# Shaping a nanobody against FAD synthase

Let us begin with a methionine. It lay on a strand of FAD synthase from Methanothrix thermoacetophila, offering its greasy side chain in a patch bordered by charged residues. That patch was the site for our binder, a nanobody. Every structure and outcome here came from computer prediction and an assessment of the modelled interface, with nothing measured.

The target sequence: MRGTMTRVMATGTFDILHPGHLLYLERSRALGDELVVVVARDINVKHKPRPVVPEDQRLRMVSALKMVDMAVLGSVTDIFEPVRALRPDIITLGYDQYMDENWLEGELRKRGLMARVVRISEREPCELCSSRQIVEKILKERC

The starting nanobody: QVQLQESGGGLVQPGGSLRLSCAASGTIIGLNFMGWYRQAPGKERELVASILKSGSTKYAESVEGRFTISRDNVKNTLYLQMNSLKPEDTAMYYCRDFRTESWGQGTQVTVSS

In silico complex, binder last:
């Protein structure tokens, strides 16, 4: 009895949650009927220190958010595996994510995947809207 | 930590039906994100169907309307009901738990004319 639904896939590390994460996920959810979030694996965050919060805890926290219908961990070996398994209709990128939309759509099409890539351009105007800023403030004020 | 065991494959005539089962054991907190894959000889393994915790499903275009994925979280068992089978459906069928990236051993489905 299930009709056609629009599945949106969002991605990110979601280390220390902040309102910027909520805005991104809320806007992503608004694009469809179901929001699934792919949470980055600890080992896959290679260009900086591992996240403060380990991946199983980050997954649990994201899974509990009201706008998130389900969260899963990403693949250690194949970053496109969640896309094949979930077959989302829309993949969202955050405002400041470096990945190019056209490049990502191209890579999806090479793999026979038809998701549309949409950048969420809205930015949360808050003082502590990055995990890095939160960590830096803690270190300055409590150490 | 999760073990998956498929069963229910076999030889069937075109137009026939089979029901595959995948029993999950080990350390499990429900069947949150599961799928069925298949691999014909000389071909890449392909996703056939997936099901989320919510019950939301996705199917490969080639099986839409003929196959139904379902699960029983009390028994920790995933099912694939395959109707109107065609020779093109001949393959080894695998169960996958996407949370743990675990695979089953597979069960052979052969549809012979």
């Amino acid at each position: 009895m299930r009709g056609t639904m629009t599945r949106v896939m969002a991605t990110g590390t979601f280390d220390i949650l902040h309102p910027g994460h909520l805005l991104y996920l809320e806007r992503s959810r608004a694009l469809g009927d179901e929001l699934v979030v792919v949470v980055a694996r600890d080992i896959n965050v290679k260009h900086k220190p591992r996240p403060v919060v380990p991946e199983d805890q980050r997954l649990r926290m994201v899974s509990a958010l009201k706008m998130v219908d389900m969260a899963v961990l990403g693949s250690v070996t194949d970053i496109f595996e969640p896309v094949r398994a979930l077959r989302p209709d829309i993949i969202t990128l955050g405002y400041d994510q470096y990945m190019d939309e056209n490049w990502l759509e191209g890579e999806l099409r090479k793999r026979g995947l038809m998701a549309r890539v949409v950048r969420i351009s809205e930015r949360e105007p808050c003082e502590l809207c990055s995990s890095r800023q939160i960590v830096e403030k803690i270190l300055k004020e409590r150490c | 930590q999760v073990q998956l065991q498929e069963s229910g494959g076999g030889l069937v005539q075109p137009g026939g039906s089979l029901r595959l089962s995948c029993a999950a054991s080990g350390t499990i907190i429900g069947l949150n994100f599961m799928g069925w894959y298949r691999q014909a000889p000389g071909k890449e393994r392909e996703l056939v169907a997936s099901i989320l915790k919510s019950g939301s499903t996705k199917y490969a275009e080639s099986v839409e309307g003929r196959f139904t994925i379902s699960r029983d979280n009390v028994k920790n068992t995933l099912y694939l009901q395959m109707n109107s089978l065609k020779p093109e459906d001949t393959a080894m069928y695998y169960c996958r738990d996407f949370r743990t990236e675990s695979w089953g051993q597979g069960t052979q489905v052969t549809v012979s004319s």

Numbering runs sequentially along each chain, without an antibody scheme. Our methionine was the target's M70, and its nonpolar company included V72 on a strand and A85 and L86 on a helix. Around them stood the target's R7, E34, E81, R87 and D89. A script chose the swaps, always in the nanobody, and each step was made on the running best and compared with it.

## 1. F33M/G55W/K58V

We first had F33M/G55W/K58V. In CDR1, F33 rested on the target's M70, V72, A85 and L86. In CDR2, G55 had no lasting contact, while K58 lay against the target's R7 and R87, hydrogen-bonded to the R87 backbone and formed a salt bridge with D89.

The calculation strongly disfavored the variant, and no reliable pose emerged. Valine could not supply lysine's charge or reach, a plausible cost, but three simultaneous swaps left the blame unassigned.

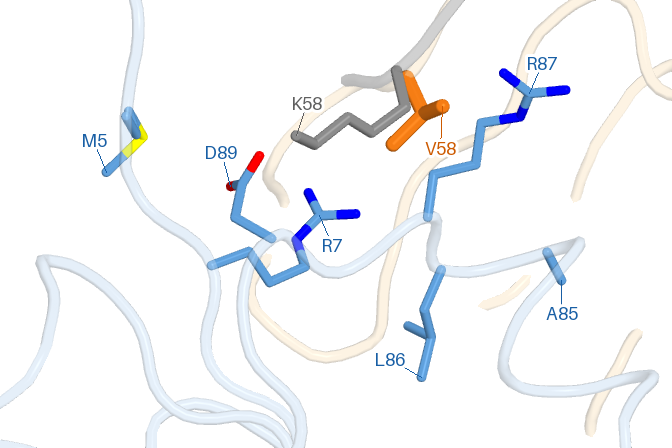
K58V laid onto the earlier pose, with the old side chain in gray, the new one in orange and target residues, including R7, R87 and D89, in blue. Only one of the repeated predictions is pictured each time, with dashes for its possible hydrogen bonds; the description keeps to bonds found in a majority of the models.

## 2. S54N/S56R/E101W

Next came S54N/S56R/E101W. Both CDR2 serines hydrogen-bonded to the target's E34, and S56 also to its R7. E101, in CDR3, only grazed the target's R41.

This design ranked far lower, and its placement was uncertain. An arginine at 56 may have crowded or repelled the target's R7, though the other swaps could also have contributed.

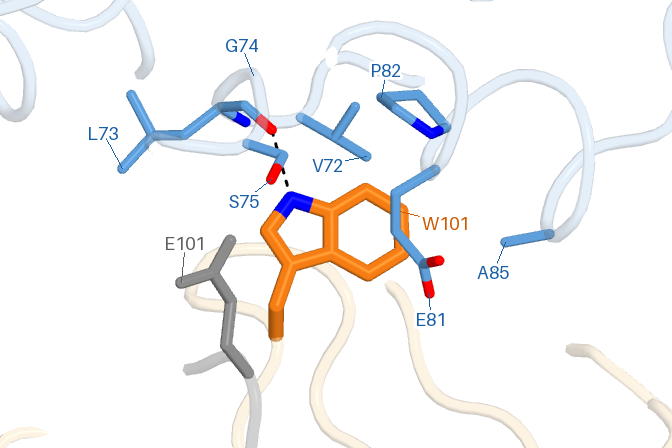
E101W, shown with target residues including V72, L73, E81 and P82.

## 3. F33H/L52I/R96N

With F33H/L52I/R96N, all three CDRs changed. F33 covered the nonpolar patch, L52 in CDR2 leaned on the target's R7 and M70, and R96 in CDR3 formed a salt bridge with its E81.

The predicted effect was strongly negative, with no dependable binding geometry. Polar histidine perhaps suited the greasy patch poorly, but it was not tested alone.

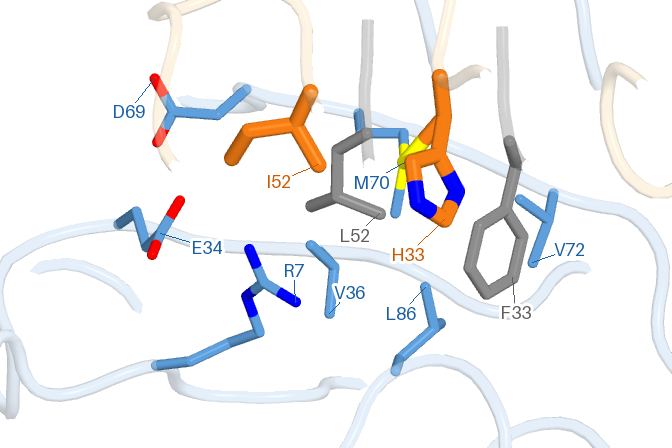
F33H/L52I, with target residues including R7, M70, V72 and L86.

## 4. F33I/L52R/S54T

F33I/L52R/S54T replaced the ring on the nonpolar patch, the leucine against the target's R7 and M70, and a serine bonded to its E34.

By the score, the result was far inferior, and the model could not place it with confidence. One suspect was the positive charge introduced beside the target's R7. The starting design remained the running best.

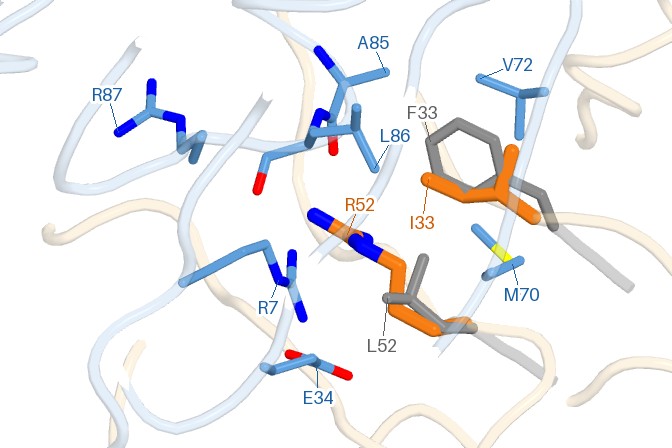
L52R and F33I laid onto the earlier pose, with target residues including R7, E34, M70 and L86.

## 5. K58Y

Here was a single swap, K58Y, at the lysine that ran along the target's R7 and R87 and paired with D89.

It was predicted to destabilize the complex severely, leaving no trustworthy pose. Tyrosine can stack on arginine and donate a hydrogen bond, but these apparently did not make up for a flexible, charged side chain.

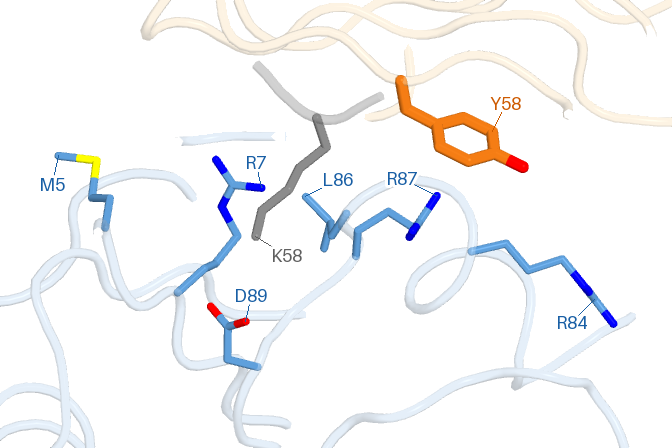
K58Y laid out among target residues including R7, R87 and D89.

## 6. K58F

K58F put a plain aromatic ring in place of that same lysine, the partner of the target's D89.

The calculation heavily disfavored it, again without a settled pose. Valine, tyrosine and phenylalanine all lacked a positive charge, so the lost salt bridge offered a common explanation, although shape may also have mattered.

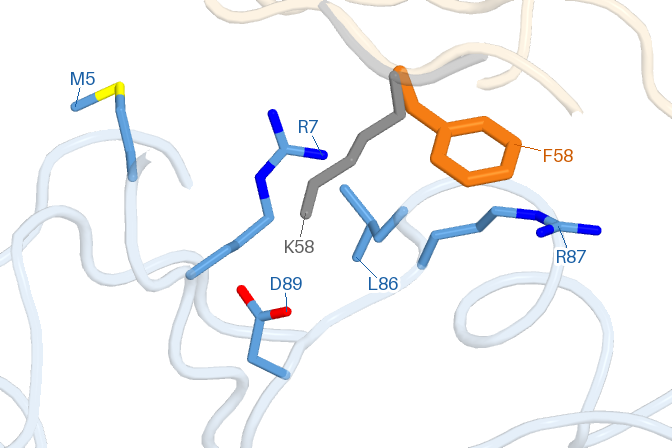
K58F laid onto the earlier pose, near the target's R7, R87 and D89.

## 7. T57V/R96H/F98Y

Now consider T57V/R96H/F98Y. T57 in CDR2 brushed the target's R7. In CDR3, R96 held the salt bridge to the target's E81, and F98 rested on its A85.

The predicted effect was positive, and all three swaps entered the running best. Y98 packed against the target's V72 and A85 and hydrogen-bonded to the backbone of L73. V57 still only brushed R7, and H96 made no persistent contact. Elsewhere, F33 lost the target's V72, and K58 its bond to the R87 backbone.

The E81 salt bridge was therefore dispensable in this combination. Tyrosine's hydroxyl, anchoring the ring to the target's main chain, was the likeliest source of the gain, though it was not isolated.

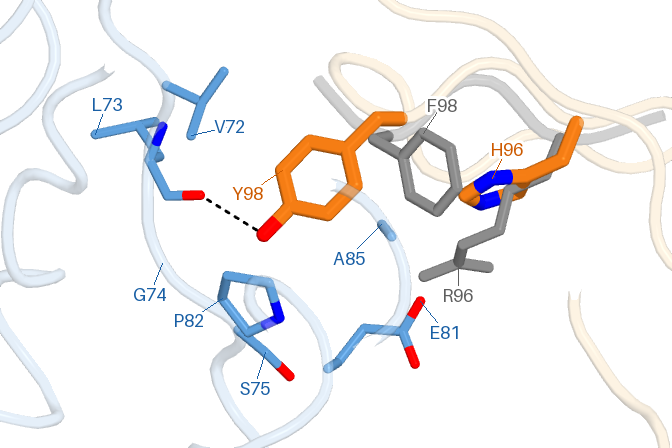
F98Y and R96H, with target residues including V72, L73, E81 and A85.

## 8. F33I/S54E/S56W

The next step was F33I/S54E/S56W. By now F33 touched the target's M70, A85 and L86. S54 only skimmed the target's E34, while S56 still bonded to both R7 and E34.

The variant ranked much lower and had no convincing pose. Glutamate may have repelled the target's E34, tryptophan may have overfilled the serine's place, or isoleucine may have fitted badly. This step could not separate those possibilities.

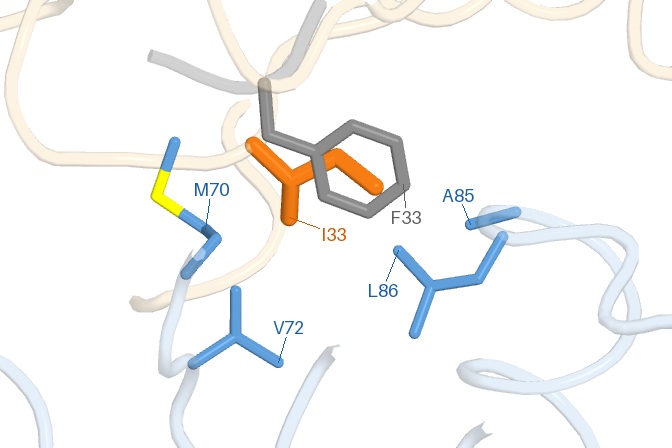
F33I, with the target's M70, V72, A85 and L86.

## 9. K53S

K53S shortened a CDR2 lysine that had no consistent contact with the target.

The swap was predicted to destabilize the complex greatly, and the pose became unreliable. The contacts did not explain this.

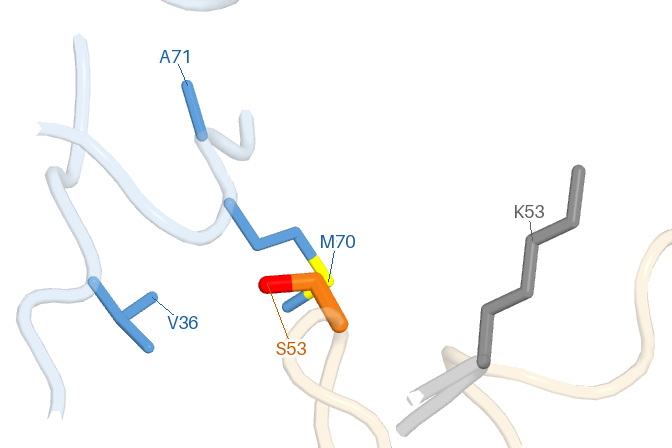
K53S laid onto the earlier pose, near the target's V36, M70 and A71.

## 10. I28T/F33L/K53S

I28T/F33L/K53S combined that serine with two CDR1 swaps. Neither I28 nor K53 had engaged the target steadily, while F33 lay on its M70, A85 and L86.

The calculation favored this combination, and it became the running best. L33 kept those three partners, S53 now packed against the target's M70, and T28 stayed out of contact.

Notice that K53S had fared very differently alone, so its effect depended on the accompanying swaps. Perhaps the smaller leucine let CDR2 settle closer to M70, although a role for T28 could not be excluded.

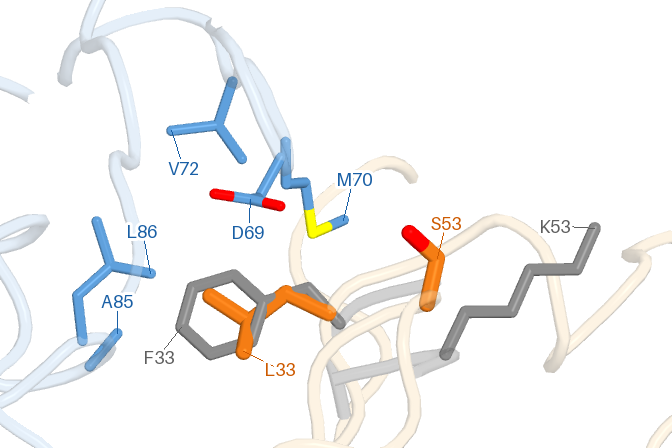
F33L and K53S, with target residues including M70, A85 and L86.

## 11. L33N

L33N exchanged the leucine on the target's M70, A85 and L86 for a polar residue of similar size.

It was far inferior by the score, with no credible pose. Since size changed little, chemistry was the likely cause: burying an amide against nonpolar side chains costs it its hydrogen bonds to water. Greasiness alone was no guarantee, however, as designs carrying methionine or isoleucine here had also ranked poorly, amid other swaps.

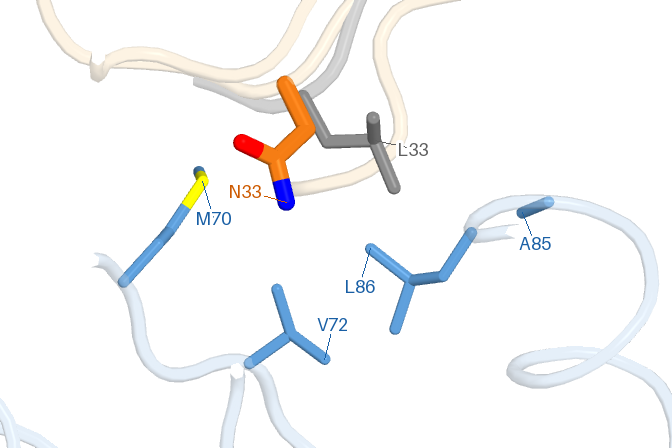
L33N laid onto the earlier pose, facing the target's M70, V72, A85 and L86.

## 12. L52I/V57T/Y98F

In L52I/V57T/Y98F, two positions reverted to their starting residues. L52 had packed on the target's R7 and M70, and V57 had grazed R7. Y98 had contacted the target's V72, P82 and A85 and bonded to the L73 backbone.

The design ranked lower and was set aside. I52 and T57 kept their predecessors' contacts, but F98 retained only the target's A85. Meanwhile L33 traded the target's A85 for V72, K58 regained its bond to the R87 backbone, and framework residue L47 lost its packing on R87. The missing hydroxyl seemed the best explanation, in agreement with step 7, though again other swaps came with it.

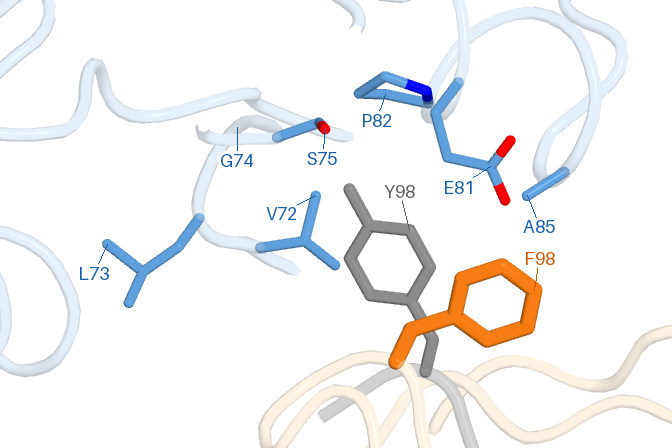
Y98F, with target residues including V72, L73, P82 and A85.

## 13. S53L

S53L placed a larger, greasier side chain where serine packed on the target's M70.

The predicted effect was sharply negative. L53 made only glancing contact with the target's D69 and M70. Leucine might seem a natural partner for methionine, but its branched bulk may not have fitted where serine nestled. The earlier lysine, though long, was flexible and could perhaps turn away.

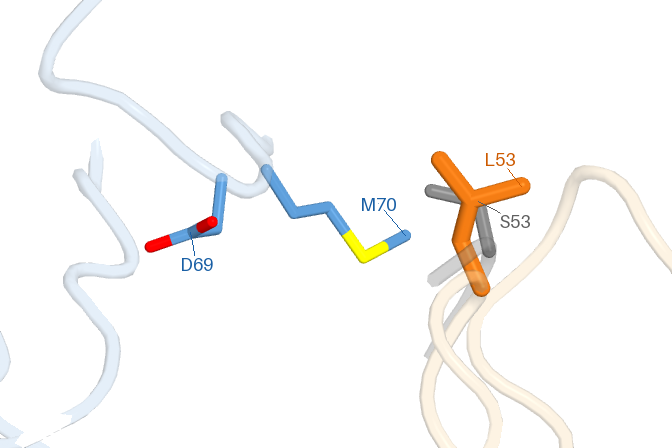
S53L, beside the target's D69 and M70.

## 14. L31D

L31D put a negative charge in CDR1, where leucine had scarcely touched the target's M70.

The swap was predicted to stabilize the complex and joined the running best. D31 was just as marginal a contact, so the interface gave no clear reason. Possibly aspartate suited a position largely exposed to water.

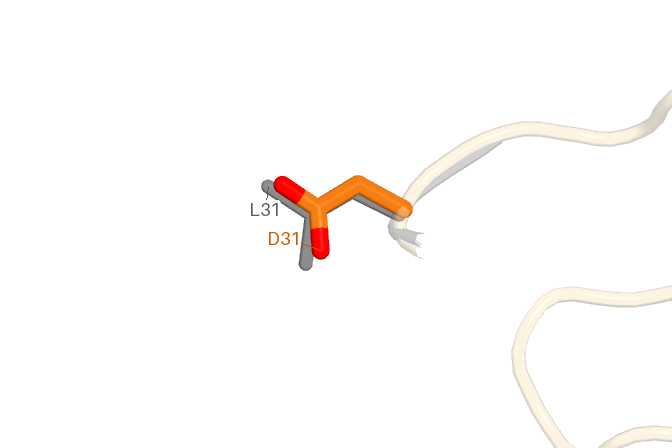
L31D, with no target residue close enough to be drawn.

## 15. Y98I

Y98I removed the ring that lay on the target's V72, P82 and A85, along with its hydrogen bond to the L73 backbone.

The calculation disfavored it by a wide margin, and no firm pose was found. Phenylalanine had at least supported a pose here, which suggested that the ring's flat surface mattered as well as the hydroxyl.

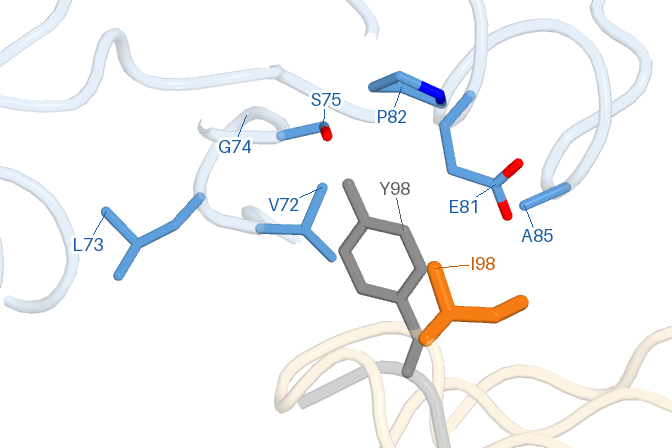
Y98I, with target residues including V72, L73, P82 and A85.

## What this target wants from a binder

The best design overall came from step 14 and carried I28T/L31D/F33L/K53S/T57V/R96H/F98Y. It ranked far higher than the start, with a confidently predicted interface.

Its sequence: QVQLQESGGGLVQPGGSLRLSCAASGTTIGDNLMGWYRQAPGKERELVASILSSGSVKYAESVEGRFTISRDNVKNTLYLQMNSLKPEDTAMYYCHDYRTESWGQGTQVTVSS

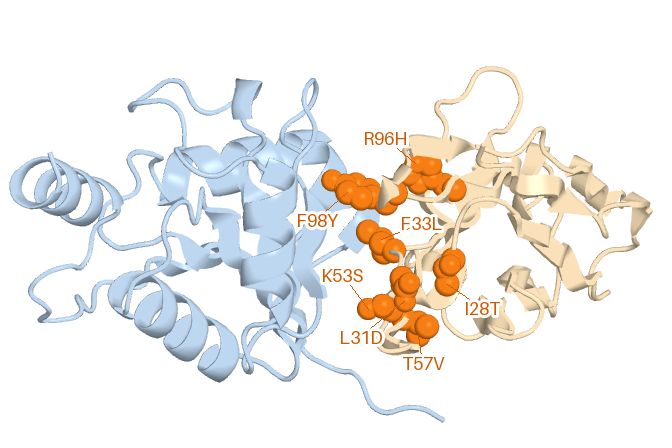
The whole final complex, with the target in pale blue, the nanobody in pale orange and side chains that differ from the start as orange spheres.

So what did the predictions favor? At the center, they favored nonpolar packing, with leucine at binder position 33 on the target's A85 and L86, and leucine at 52 on its R7 and M70. A small serine at 53 also met M70, but was favored only together with L33 and T28. At 98 they preferred tyrosine, its ring on the target's V72, P82 and A85 and its hydroxyl within reach of the L73 backbone.

Around the rim, the favored designs kept S50 bonded to the target's A85 backbone, S56 bonded to its R7 and E34, L47 against its R87, and a lysine at 58 paired with its D89. Aspartate was preferred to leucine at the peripheral position 31.

The calculations argued most directly against asparagine at 33, leucine at 53, uncharged aromatics at 58 and isoleucine at 98. Arginine at 52 and bulky residues at 56 were also suspect, although they appeared only alongside other swaps.